Binder design against a DUF4258 domain-containing protein

The target was a DUF4258 domain-containing protein from the Parcubacteria group.

Target sequence: MAEDLPIIFSRHALLKLEHRNLTKEMVVAVITKPSYLILAGDKFHAYRRLGKLYLKVIFVRTTNVIIVLTQHFVKKVP

Starting binder sequence: MKLSFMERIDRALERAREMLKEQGLDENGKLPVEKMKNGYYKAKFSIKDAEVLMELSADESKPDRPPDIRIIIRFNPDDQ

The predicted pose of the binder on its target:
Amino acid sequence: MAEDLPIIFSRHALLKLEHRNLTKEMVVAVITKPSYLILAGDKFHAYRRLGKLYLKVIFVRTTNVIIVLTQHFVKKVP
Amino acid sequence: MKLSFMERIDRALERAREMLKEQGLDENGKLPVEKMKNGYYKAKFSIKDAEVLMELSADESKPDRPPDIRIIIRFNPDDQ
Repeated sequence: MAEDLPIIFSRHALLKLEHRNLTKEMVVAVITKPSYLILAGDKFHAYRRLGKLYLKVIFVRTTNVIIVLTQHFVKKVP
Repeated sequence: MKLSFMERIDRALERAREMLKEQGLDENGKLPVEKMKNGYYKAKFSIKDAEVLMELSADESKPDRPPDIRIIIRFNPDDQ
């Protein structure tokens, strides 16, 4: 099945990677091996623990692709 | 199309089970759903690699609004 969909980044997400000194590899790790995953509405909120913080990634999944909308560090999971 | 309140809840629960299945977290059998308050339902259960909390809320007075579904999955650590 198509569980290994390609991951692309929106223009907004690409700009935020640069602004926040994050790499695409860090974001992919959150999506593929999250500590927490929250499904609400049409969006996925994935969190991966990295030391004292979590890297949060918000993405949508279509039939053919995963689109990263944004990412940033947070102190806790909601 | 107008569904009864309980039919809307049942459909939302089935959709939530499918969302879990898409993540590889299919739970066999009946989900342990607990009615909390008017329009608020909760199910908490553990599976091999994760703990799952499902929250479902619906406003009985607004039958045209679909129930809100929130599923929180806490995965077990890869390294022990």

All structures and binding outcomes here were computed rather than measured.

The first design changed binder isoleucine 69 to methionine, arginine 70 to methionine and isoleucine 73 to leucine. The predicted consequence was greatly weakened binding, so the starting binder remained the parent sequence. All three positions lay in the binder's fourth strand, where Ile73 had rested against target Leu37 and shared a backbone hydrogen bond with it. The variant could not be placed reliably on the target.

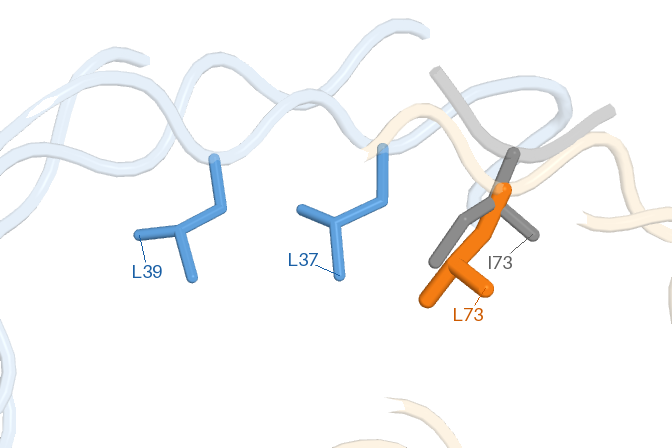
Isoleucine 73 to leucine near target Leu37 and Leu39, with the old side chain gray, the new one orange and the target's residues blue. Dashes in these pictures mark polar contacts in a single prediction; the discussion ignores those that don't recur across predictions.

Changing glutamine 23 to asparagine, alanine 43 to leucine, phenylalanine 45 to leucine and phenylalanine 75 to glutamate gave a variant expected to bind far less tightly than the parent sequence. No dependable complex emerged. Binder Phe75 had covered target Pro34, Ser35 and Leu37, a largely nonpolar patch that may suit a charge poorly, although the other replacements could have contributed.

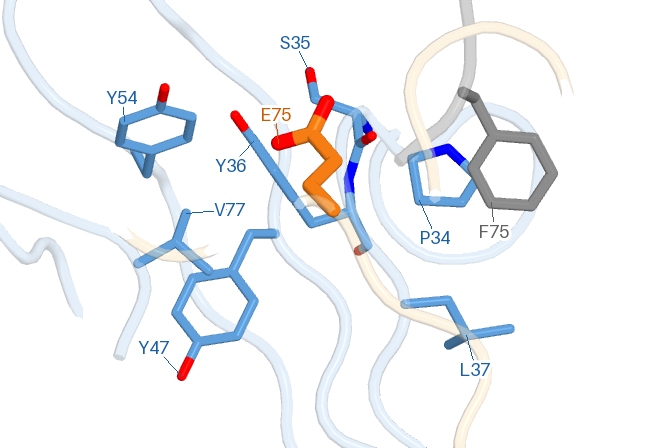
Phenylalanine 75 to glutamate, overlaid on the parent's pose, near target Pro34, Ser35, Tyr36 and Leu37.

Changing glutamate 22 to asparagine, isoleucine 71 to valine, arginine 74 to methionine and aspartate 78 to lysine probably left the binder holding far less tightly, according to the prediction. Binder Ile71 had paired its backbone with target Leu39, and binder Arg74 had leaned on target Tyr36. The new placement was too uncertain to show what became of these contacts.

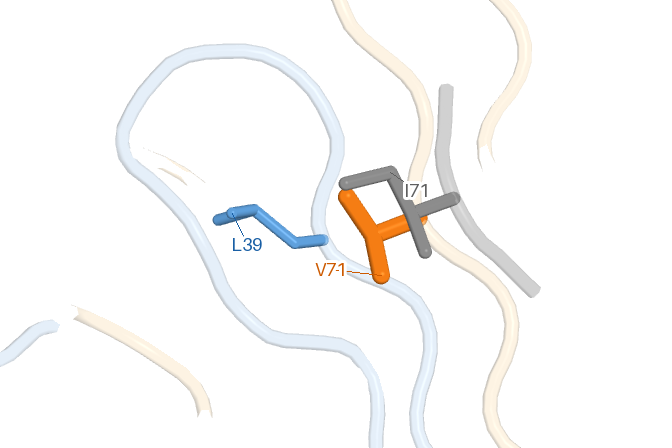
Isoleucine 71 to valine beside target Leu39.

The next design changed glutamate 22 to lysine, isoleucine 73 to threonine and arginine 74 to threonine. The computed consequence was weakened binding. Binder Lys22 gained a backbone hydrogen bond to target Arg61, and binder Thr74 still met target Tyr36. Binder Thr73 kept the backbone bond to target Leu37 but lost the packing, suggesting that strand pairing benefits from a larger nonpolar side chain here.

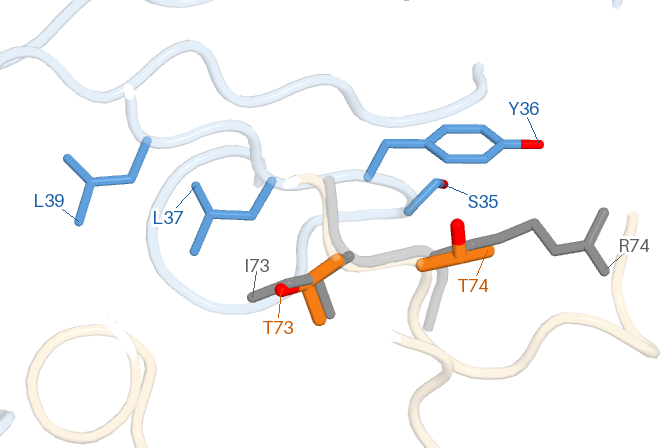
Isoleucine 73 and arginine 74 to threonine, near target Ser35, Tyr36, Leu37 and Leu39.

The variant changing arginine 70 to threonine and phenylalanine 75 to tryptophan was predicted to bind more tightly, and became the parent sequence. Position 70 still only grazed the target. Binder Trp75 kept the contacts with target Pro34, Ser35 and Leu37, including the backbone bond to Ser35, and also reached target Tyr36, as did binder Ile72. The larger ring plausibly covered this patch better, though neither replacement was tested alone.

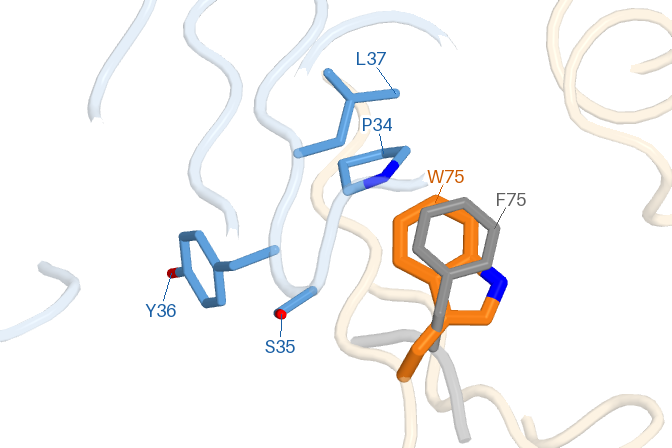
Phenylalanine 75 to tryptophan beside target Pro34, Ser35, Tyr36 and Leu37.

Changing glutamine 23 to glutamate, isoleucine 69 to valine and arginine 74 to lysine left the modelled binder holding far less tightly. Binder Glu23, in the first helix, stayed against target Leu37 and added a salt bridge to target Arg61, while the other two positions kept their contacts. The contacts did not explain the loss.

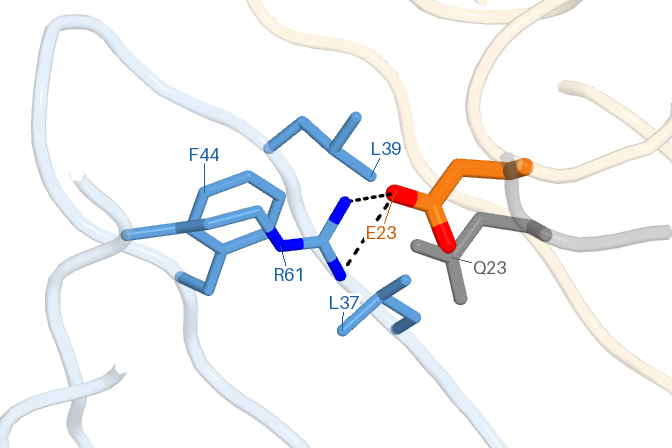
Glutamine 23 to glutamate near target Leu37, Leu39, Phe44 and Arg61.

Another design changed threonine 70 to phenylalanine, isoleucine 71 to asparagine, isoleucine 72 to leucine and glutamine 80 to valine. The predicted result was much weaker binding, without a trustworthy placement. Binder Ile71 had packed against target Leu39, and binder Ile72 against target Tyr36 and Ile38. A polar asparagine may have been a poor partner for the target's leucine.

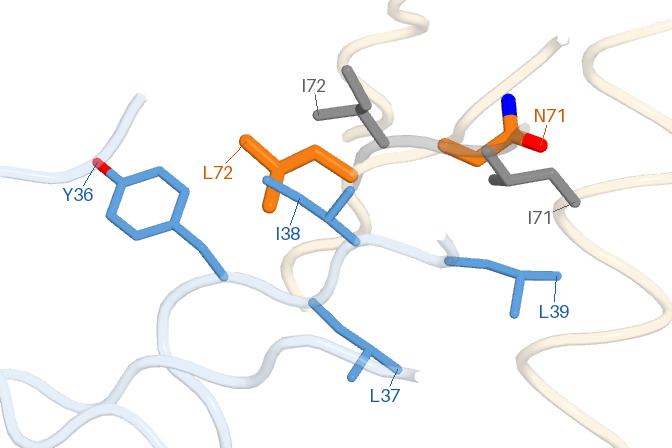
Isoleucine 72 to leucine and isoleucine 71 to asparagine, along target Tyr36 through Leu39.

With methionine 19 changed to serine, isoleucine 72 to tyrosine, arginine 74 to asparagine and aspartate 79 to alanine, the binder was expected to bind far less tightly. Its position on the target was unresolved. Shorter side chains may have cost the packing of binder Met19 against target Leu39 and of binder Arg74 against target Tyr36.

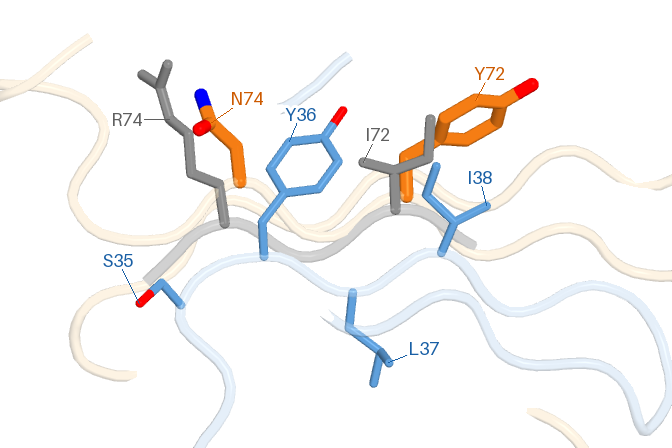
Isoleucine 72 to tyrosine and arginine 74 to asparagine, overlaid on the parent's pose, along target Ser35 through Ile38.

Changing isoleucine 71 to threonine, isoleucine 72 to valine and glutamine 80 to methionine left the binder with a far weaker predicted hold. No reliable complex formed in the model. Both strand replacements removed nonpolar bulk, perhaps leaving too little to cover target Tyr36, Ile38 and Leu39.

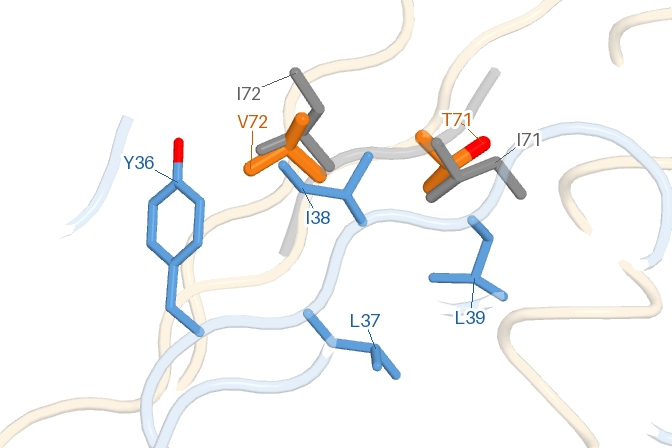
Isoleucine 72 to valine and isoleucine 71 to threonine, along target Tyr36 through Leu39.

The computed consequence of changing methionine 19 to glutamate, threonine 70 to phenylalanine and isoleucine 73 to methionine was greatly weakened binding. In the parent sequence, Met19 and Ile73 had both touched target Leu39. A negative charge and a more flexible side chain might have disturbed this nonpolar cluster, but the new placement was too doubtful to tell.

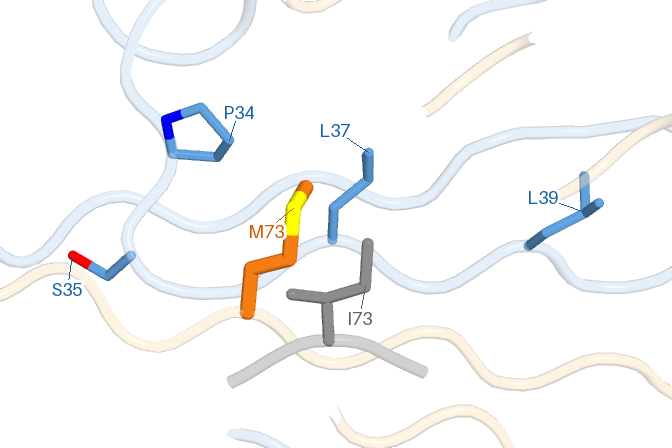
Isoleucine 73 to methionine near target Pro34, Ser35, Leu37 and Leu39.

The variant changing threonine 70 to isoleucine, isoleucine 72 to phenylalanine and isoleucine 73 to leucine was predicted to bind far less tightly. It found no clear position on the target. The binder's two isoleucines had together covered target Tyr36 through Leu39. Their replacements were also nonpolar, so shape may have mattered, as may the preference of beta-branched isoleucine for strands.

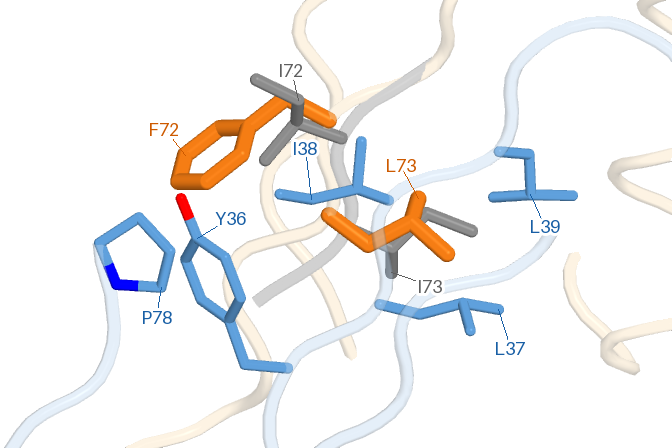
Isoleucine 73 to leucine and isoleucine 72 to phenylalanine, overlaid on the parent's pose, along target Tyr36 through Leu39.

Changing methionine 19 to arginine, glutamate 27 to valine and leucine 56 to isoleucine probably left the binder holding more tightly, by prediction, and all three were carried forward. Binder Arg19 still lay against target Leu39 and added a hydrogen bond to the backbone of target Gly41, while binder Ile73 lost its contact with that leucine. Arginine offers both a nonpolar stem and a polar tip, although the other replacements, away from the interface, could also have helped.

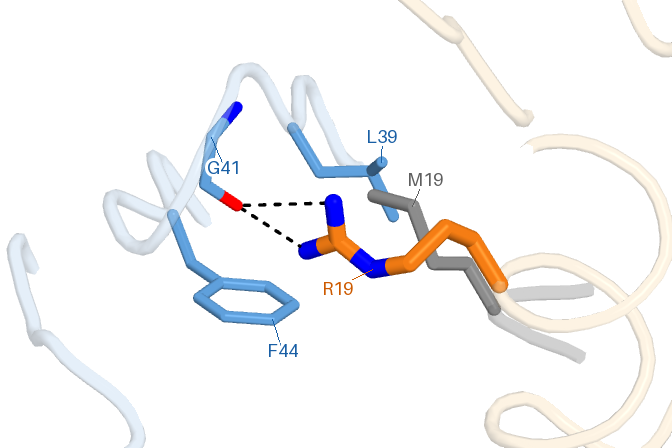
Methionine 19 to arginine near target Leu39, Gly41 and Phe44.

The next design changed lysine 2 to proline, arginine 19 to methionine, arginine 74 to lysine and tryptophan 75 to tyrosine. The predicted consequence was roughly preserved binding, and the parent sequence stayed. The bond to target Gly41 disappeared, as did the packing of binder residue 75 against target Leu37 and of binder Ile72 against target Tyr36. A new hydrogen bond from binder Gln23 to target Arg61 may have partly compensated.

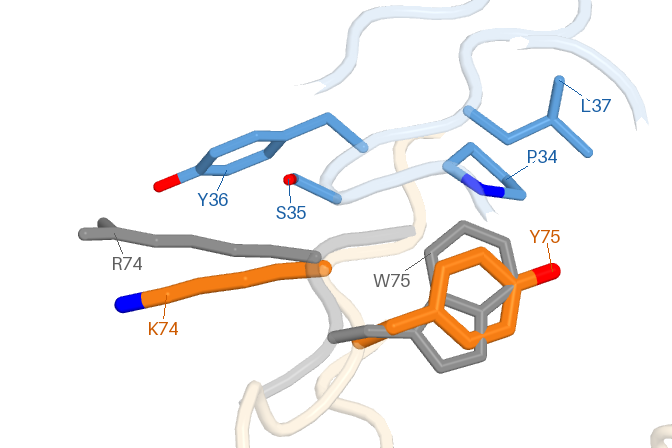
Tryptophan 75 to tyrosine and arginine 74 to lysine, along target Pro34 through Leu37.

The variant changing aspartate 26 to proline, glutamate 51 to aspartate and aspartate 79 to alanine was expected to bind more tightly, and became the parent sequence. None of these positions, in two loops and the third strand, consistently touched the target before or after, so contacts did not explain the gain. Proline may have stiffened its loop.

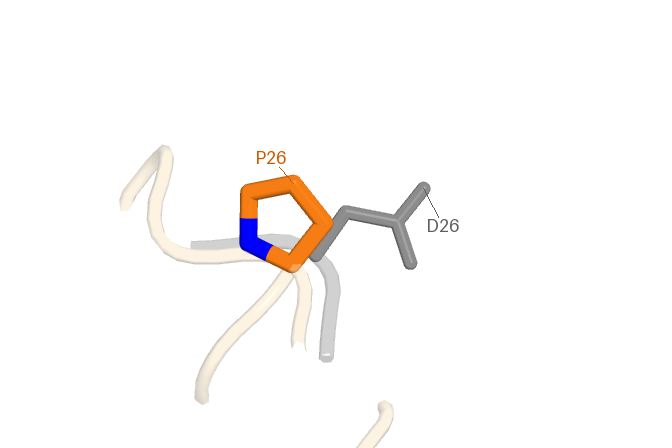
Aspartate 26 to proline, with no target residue close enough to draw.

Changing aspartate 10 to lysine and isoleucine 69 to valine left the modelled binder holding about as tightly, and neither was kept. Binder Lys10 made no lasting contact, binder Val69 brushed target Leu39 through Gly41 as isoleucine had, and binder Ile71 lost its packing against target Leu39. Binder Val69 and Lys74 had now each appeared in a neutral design, casting suspicion on Glu23 in their earlier combination.

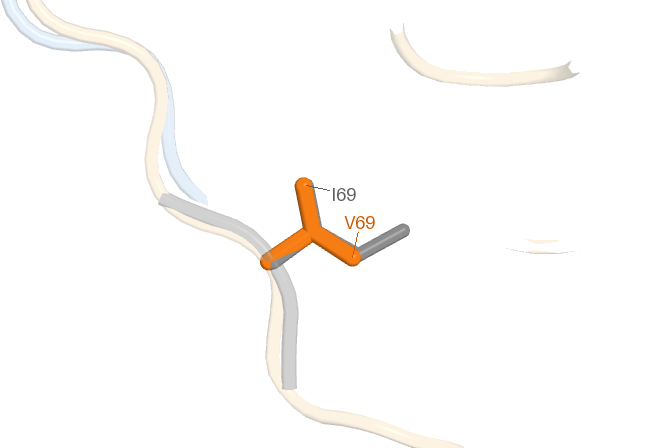
Isoleucine 69 to valine, with no target residue close enough to draw.

The predicted consequence of changing glutamate 22 to isoleucine, threonine 70 to glycine, isoleucine 71 to valine and glutamine 80 to serine was much weaker binding. The variant's placement was uncertain. The parent's Glu22 had formed a salt bridge with target Arg61, and its Gln80 a hydrogen bond to the backbone of target Pro34. Isoleucine cannot make that bridge, and glycine may have loosened the pairing strand.

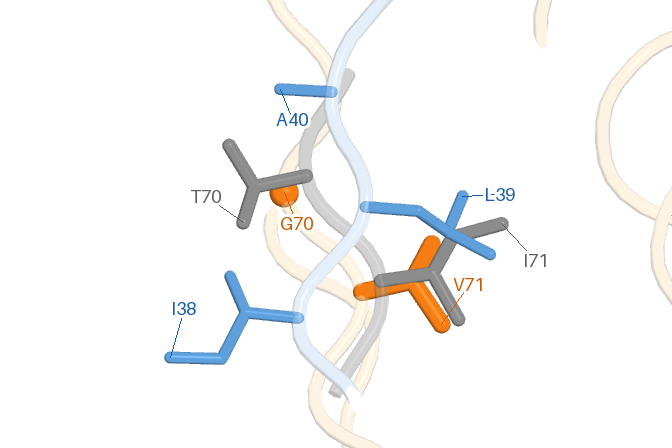
Isoleucine 71 to valine and threonine 70 to glycine, overlaid on the parent's pose, near target Ile38, Leu39 and Ala40.

With arginine 19 changed to lysine, glutamate 22 to aspartate, isoleucine 71 to valine and isoleucine 73 to leucine, the binder was computed to bind far less tightly. No convincing complex emerged. Each replacement kept its chemical class, suggesting that exact reach and shape mattered somewhere around target Leu37, Leu39, Gly41 and Arg61.

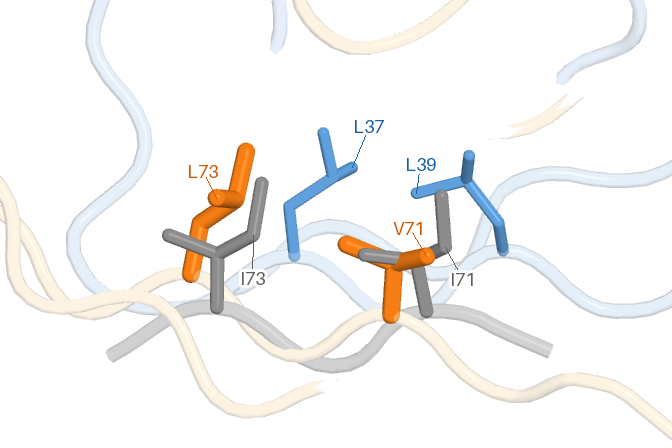
Isoleucine 73 to leucine and isoleucine 71 to valine, beside target Leu37 and Leu39.

Changing lysine 2 to proline, alanine 16 to glycine, serine 57 to arginine and threonine 70 to methionine left the binder with a tighter predicted hold, and all four were kept. Only position 70 met the target. Where threonine had skimmed the surface, methionine settled against target Ile38 and Ala40. Its long, flexible, nonpolar side chain plausibly helped, although its effect was not isolated.

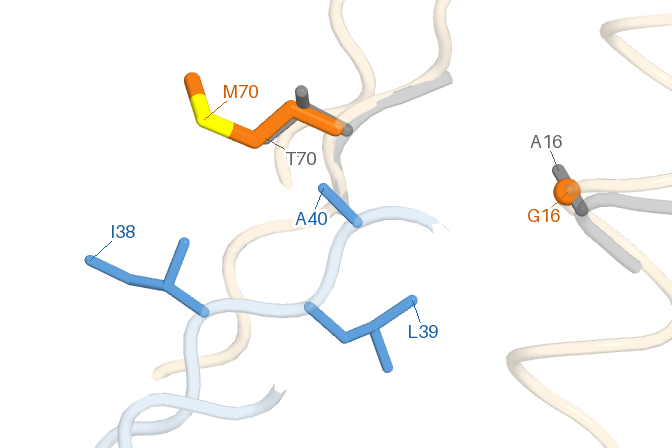
Threonine 70 to methionine and alanine 16 to glycine, with target Ile38, Leu39 and Ala40.

Another design changed arginine 19 to lysine, isoleucine 71 to valine, isoleucine 72 to methionine and arginine 74 to methionine. The computed consequence was greatly weakened binding. All four positions kept their contacts, while binder Met70 lost target Ala40 and binder Ile73 gained target Leu39. These small shifts did not explain so large a loss.

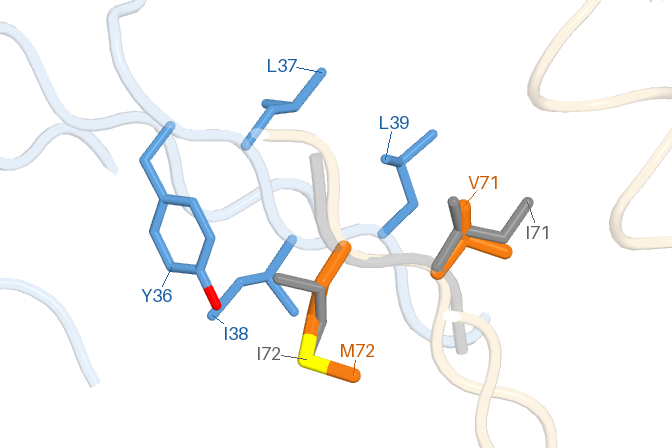
Isoleucine 71 to valine and isoleucine 72 to methionine, along target Tyr36 through Leu39.

The best design overall was the one that added Pro2, Gly16, Arg57 and Met70 to the binder's earlier Trp75, Arg19, Val27, Ile56, Pro26, Asp51 and Ala79. It was predicted to bind far better than the starting binder, with a confidently modelled interface.

Final binder sequence: MPLSFMERIDRALERGRERLKEQGLPVNGKLPVEKMKNGYYKAKFSIKDADVLMEIRADESKPDRPPDIMIIIRWNPDAQ

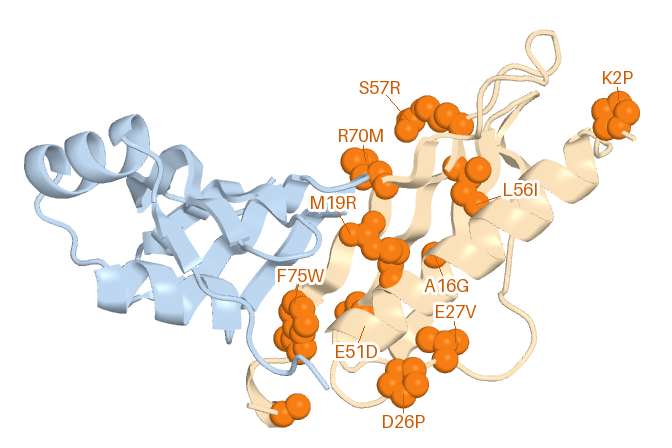
The whole final complex, with the target pale blue, the binder pale orange and side chains that differ from the start as orange spheres.

The predictions favored a binder strand paired with the target's strand, with backbone hydrogen bonds from binder positions 71, 73 and 75 to target Leu39, Leu37 and Ser35. On the binder they favored isoleucine at 71, 72 and 73, a large aromatic ring at 75, methionine at 70, and arginine or possibly lysine at 74 to lie against target Tyr36. From the helix, binder Arg19 covered target Leu39 and reached target Gly41, though methionine also served, and binder Gln23 covered target Leu37.

The predictions disfavored every design that altered one of the three isoleucines, even conservatively, and those with glutamate at binder position 19, 23 or 75. Because replacements always came in groups, these are cautions rather than proven single effects. An added salt bridge or hydrogen bond did not ensure better predicted binding, and changes away from the interface could improve it.